# Shaping a minibinder against a bacterial methyltransferase-family protein

A leucine flanked by two arginines stood out at the site, a nonpolar side chain on a heavily charged helix. It belonged to the target, a bacterial methylated-DNA-[protein]-cysteine S-methyltransferase DNA binding domain-containing protein.

Target sequence: MRARGSTSSGTNSRWHRVYAAVRRIPRGRVATYGQVAELAGLAGMARQVGYALHALPEGSTVPWHRVVNARGFISMRRSAGGCDVEQRLRLEREGVTFNDAGRLSLEQFCWRPDGDHS

Starting minibinder, 67 residues: QLDIDKVFKAAAKLKRLDGFSDRELVLLAMRYMKKKGLSREELREIFKEEGKKNPEFEKYFEEFKAQ

All structures and effects on binding were computed, not measured. Each step made replacements in the best binder so far, called the template.

## 1. Positions 17, 30 and 41

The replacements L to E at position 17, M to A at position 30 and E to A at position 41 were predicted to be tolerated, without benefit. They lay in helices 1, 2 and 3, respectively. Neither version could be placed reliably on the target, and the starting design remained the template.

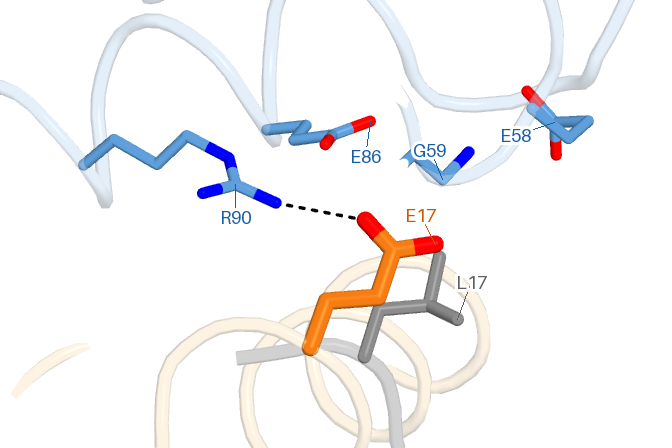
L to E at position 17, with the old side chain gray, the new one orange, and target E58, G59, E86 and R90 blue. Throughout, dashed lines are the polar contacts of just the one model drawn; the description keeps to bonds found in a majority of the models.

## 2. Position 6

Changing K to T at position 6 was expected to reduce affinity, and the lysine stayed. Threonine removed a positive charge from helix 1 and generally suits helices less well, but with both binding modes uncertain, contacts could not explain the result.

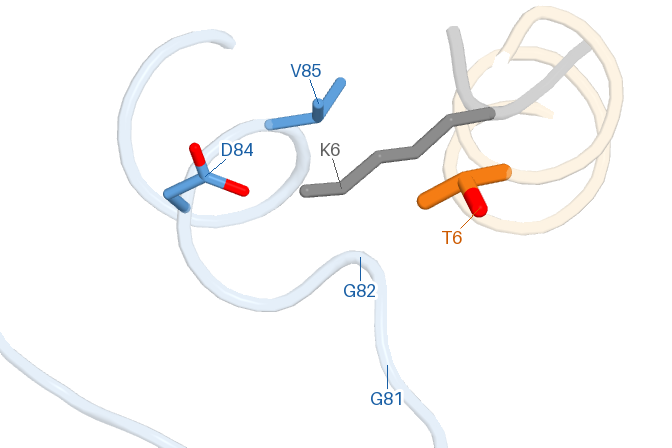
K to T at position 6, with target G81, G82, D84 and V85.

## 3. Position 36

K to Q at position 36 was predicted to be helpful and entered the template. The binder now had a credible placement, in which Q36 on helix 2 only grazed target R88. Removing a positive charge near that arginine may have eased repulsion.

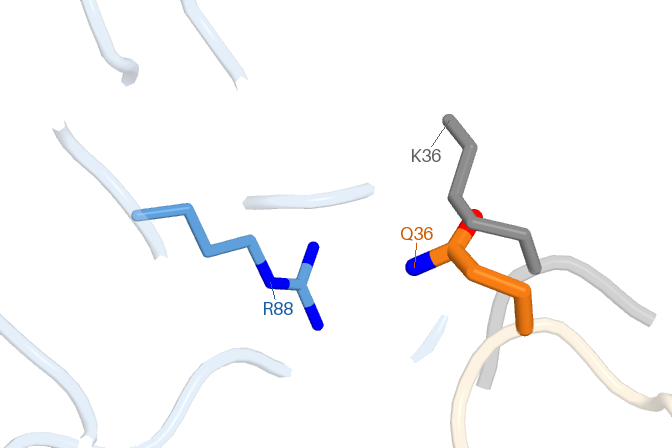
K to Q at position 36, with target R88.

## 4. Position 32

Y to T at position 32 was predicted to be severely damaging and was discarded. In the template, this helix 2 tyrosine rested against target V85, R88 and L89. Threonine was probably too short to cover that surface, and the variant had no dependable placement.

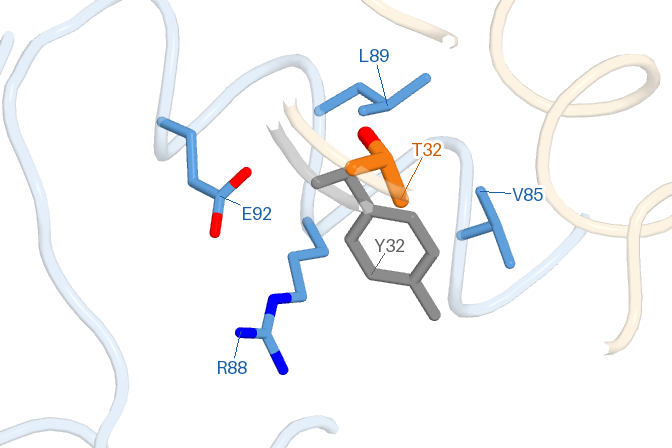
Y to T at position 32, overlaid on the template's pose, with target V85, R88, L89 and E92.

## 5. Positions 18 and 35

Together, D to A at position 18 and K to S at position 35 were expected to enhance affinity greatly, and both were carried forward. Binder D18 on helix 1 had formed a salt bridge with target R90 but also sat near the negative target E86. Alanine shed both interactions and made a backbone hydrogen bond to target R93.

On helix 2, S35 hydrogen-bonded to target R88, which the lysine had only brushed. Relief of like-charge pairings plausibly outweighed the lost bridge and the loss of binder V7's packing against target V85, though neither replacement was tested alone.

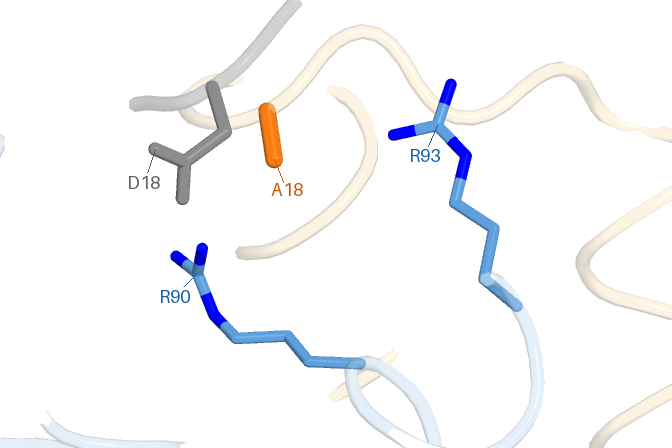
D to A at position 18, with target R90 and R93.

## 6. Positions 16, 20 and 28

Combining R to N at position 16, F to Y at position 20 and L to D at position 28 was predicted to be very harmful. The variant lacked a reliable pose and was dropped. In the template, R16 paired with target E58, F20 lay against target L89, R90 and R93, and L28 against target E92 and R93. An aspartate beside E92 may have been repelled, although all three replacements could have contributed.

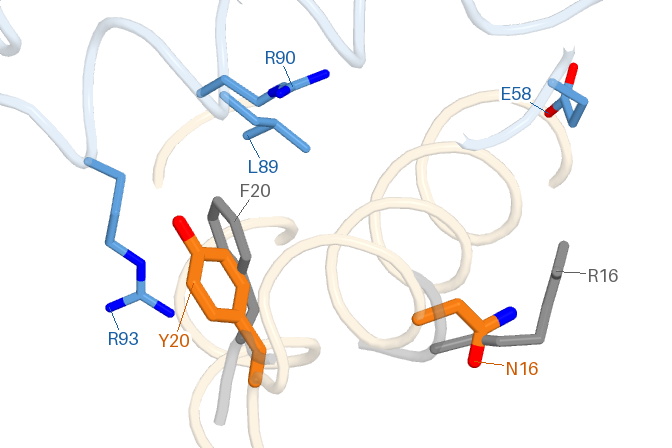
F to Y at position 20 and R to N at position 16, with target E58, L89, R90 and R93.

## 7. Positions 10, 20 and 40

A to V at position 10, F to Y at position 20 and R to E at position 40 were jointly predicted to be advantageous, giving a new template. V10 on helix 1 met target V85 and E86 as alanine had, perhaps filling the space better. Loop residue Y20 kept only the packing against target R93, and position 40 made no lasting contact before or after.

Binder Y32 regained contact with target L89, while binder A18 lost its backbone hydrogen bond. No single replacement could be credited.

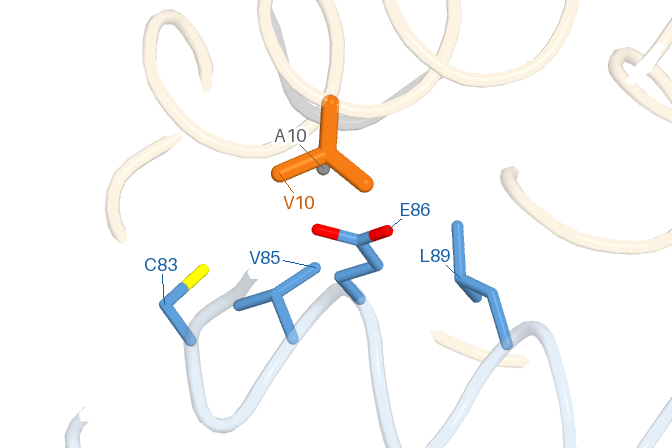
A to V at position 10, with target C83, V85, E86 and L89.

## 8. Positions 20, 42 and 56

Y to F at position 20, E to Q at position 42 and E to N at position 56 were predicted to be harmless but no better, so the template stood. F20 touched target R90 as well as R93, while the other two positions stayed off the interface. Either aromatic ring appeared to serve at position 20.

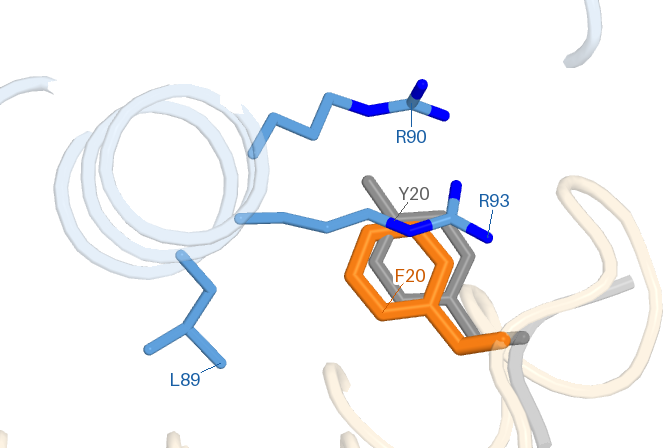
Y to F at position 20, with target L89, R90 and R93.

## 9. Positions 13, 14 and 20

K to A at position 13, L to I at position 14 and Y to L at position 20 were expected to reduce affinity sharply, and none was kept. Binder K13 had lain against target E58 and E86, forming a salt bridge with the latter and a hydrogen bond to the backbone of target G81. Alanine could supply neither bond. Reshaping binder L14 and Y20 may also have spoiled their packing, and no convincing complex remained.

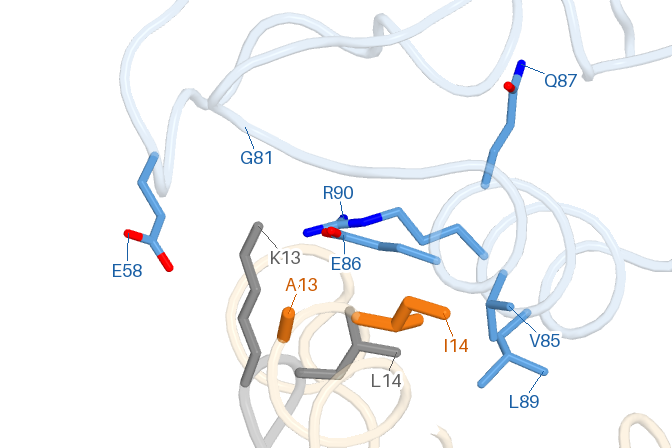
K to A at position 13 and L to I at position 14, overlaid on the template's pose, with target E58, G81, E86, L89 and R90.

## 10. Positions 6, 13 and 18

The set of K to G at position 6, K to R at position 13 and A to I at position 18 was predicted to be damaging and was set aside. Glycine gave up a salt bridge to target D84 and packing against target C83 and V85. Binder R13 retained the bridge to target E86 but missed the G81 backbone. New contacts, from binder I18 to target R90 and binder V10 to target G82, apparently did not compensate.

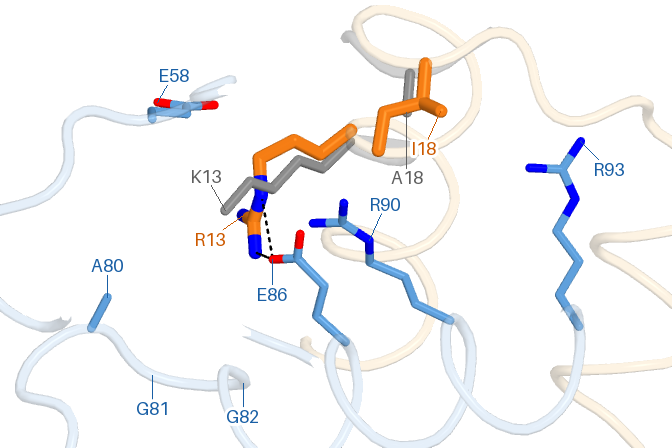
K to R at position 13 and A to I at position 18, with target E58, G81, E86 and R90.

## 11. Positions 6, 17 and 28

With K to R at position 6, L to Y at position 17 and L to V at position 28, predicted affinity fell steeply, leaving the template unchanged. Binder R6 preserved the bridge to target D84 but no longer touched C83, and binder Y17 reached target G59 as well as E58. The shorter V28 met target L89 instead of E92 and R93. Uncovering that end of the target helix may have been costly, but the contacts did not clearly explain so large a drop.

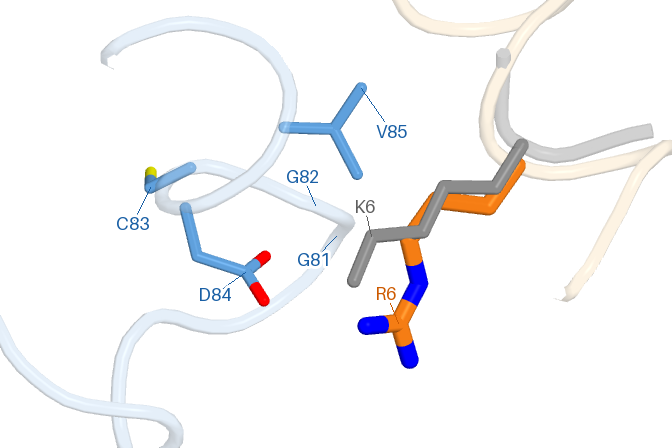
K to R at position 6, with target C83, D84 and V85.

## 12. Positions 10 and 20

Pairing V to Q at position 10 with Y to F at position 20 was predicted to be highly damaging, and neither was adopted. Q10 touched target V85 but not E86, and binder K6 lost its hold on target C83 and D84. Because F20 had been tolerated in step 8, the longer, polar glutamine was the likelier cause.

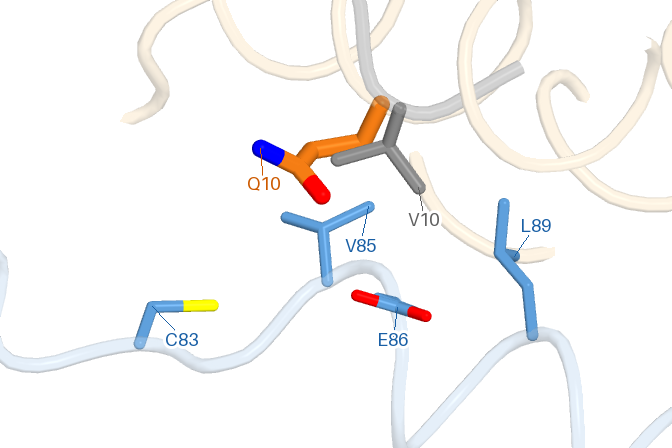
V to Q at position 10, with target C83, V85, E86 and L89.

## 13. Positions 7 and 17

V to K at position 7 and L to N at position 17 were expected to reduce affinity greatly and were rejected. In the template, V7 skimmed target V85 and L17 leaned on target E58. The variant had no trustworthy placement, possibly because this face of helix 1 had become too polar.

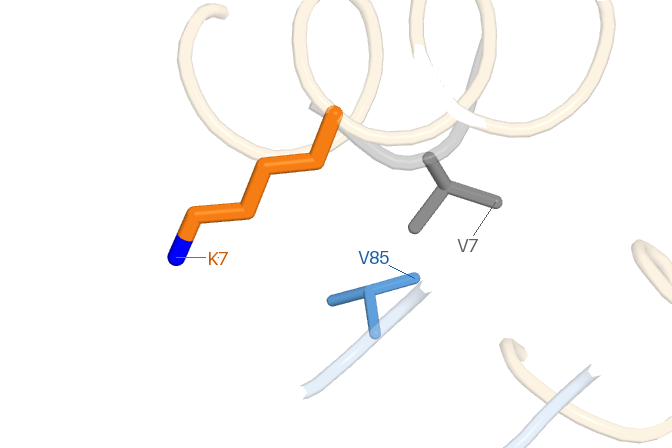
V to K at position 7, overlaid on the template's pose, with target V85.

## 14. Positions 10 and 20

Introducing V to P at position 10 and Y to E at position 20 was predicted to be very harmful, so the template was retained. No reliable pose emerged. Proline probably distorted helix 1 where it met target V85 and E86, while glutamate removed the ring that had rested on target R93.

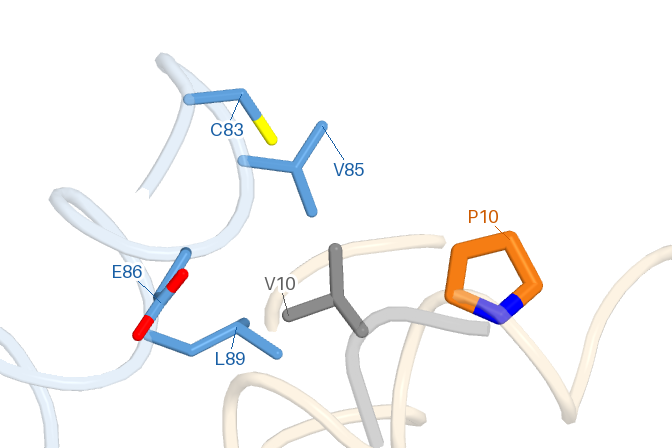
V to P at position 10, overlaid on the template's pose, with target C83, V85, E86 and L89.

## 15. Positions 17 and 64

L to D at position 17 with F to Y at position 64 was predicted to be harmful and went no further. Binder positions 17 and 13 both lost their packing against target E58, whereas position 64 on helix 4 had no persistent target contact in either form. The short, negative aspartate was probably a poor neighbour for that glutamate.

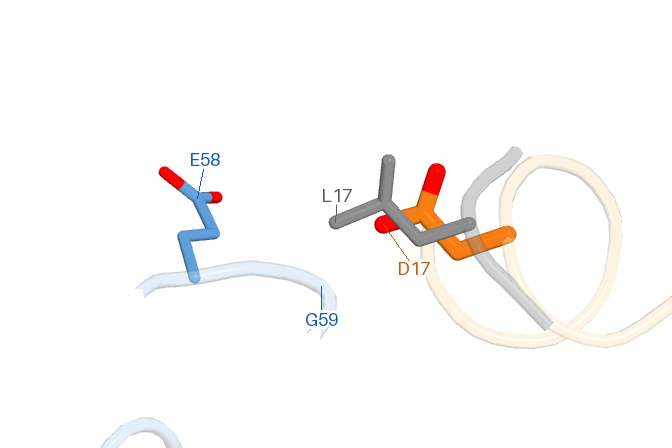
L to D at position 17, with target E58 and G59.

## 16. Position 11

A to V at position 11 was predicted to be tolerated, with no gain to carry forward. Alanine had made no lasting contact, and valine only just reached target L89, apparently too lightly to matter.

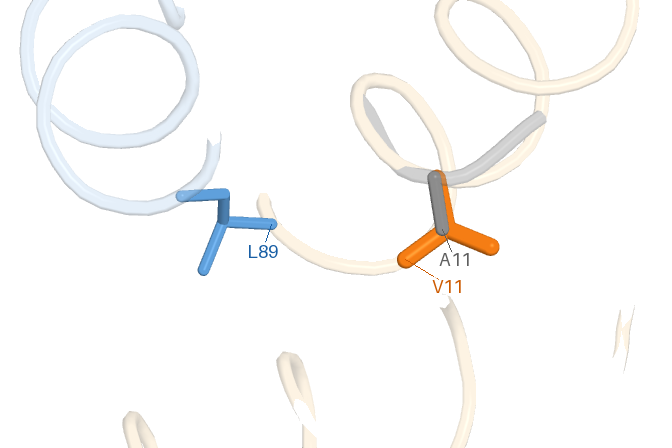
A to V at position 11, with target L89.

## 17. Position 14

On its own, L to Q at position 14 was expected to reduce affinity drastically, and leucine was kept. It had nestled among target E86, L89 and R90, and with glutamine the binder could no longer be placed with confidence. A polar amide presumably matched poorly with the target leucine and the hydrocarbon stems of its charged neighbours.

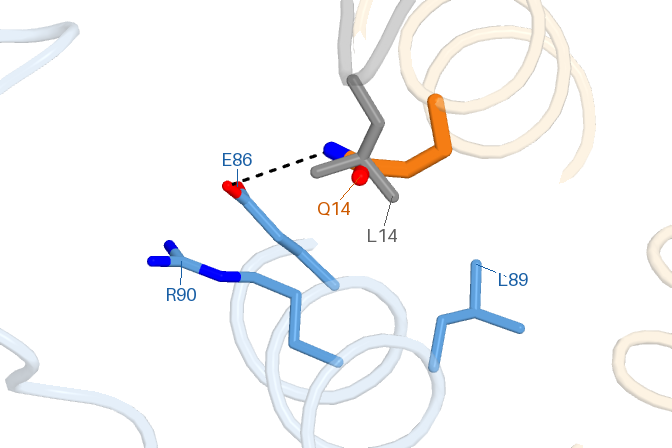
L to Q at position 14, with target E86, L89 and R90.

## What the target wanted from a binder

The best design came from step 7 and was predicted to bind far better than the start. It carried the new residues V10, A18, Y20, S35, Q36 and E40.

Final sequence: QLDIDKVFKVAAKLKRLAGYSDRELVLLAMRYMKSQGLSEEELREIFKEEGKKNPEFEKYFEEFKAQ

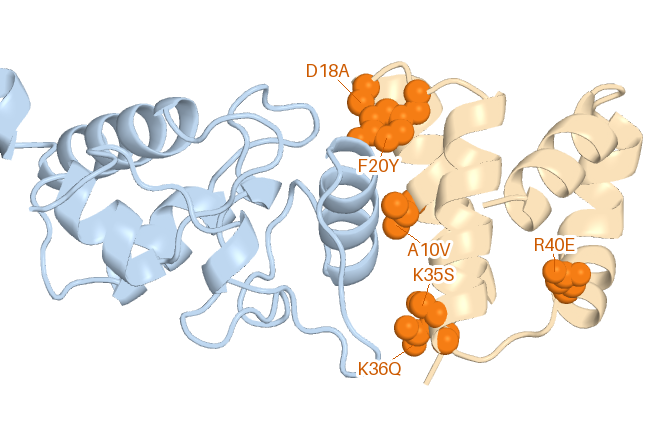
The final complex, with the target pale blue, the binder pale orange and side chains that differ from the start as orange spheres.

The predictions favored a nonpolar centre over target V85 and L89, formed by a compact V10, a leucine at position 14 and a large aromatic Y32. Single replacements gave the clearest evidence for the last two. Around them, the favored binder set L17 against target E58, L28 against target E92 and R93, and either tyrosine or phenylalanine at position 20 against target R93.

At the rim, the predictions favored complementary polar groups: binder K6 with target D84, binder K13 with target E86 and the G81 backbone, and binder S35 with target R88. Binder E24 also formed a modelled salt bridge with target R93, though it was never varied.

The predictions argued against polar residues in the centre, proline in helix 1, acids beside target E58, E86 or E92, and lysines near target R88. Most of those warnings came from combined replacements and so remained inferences.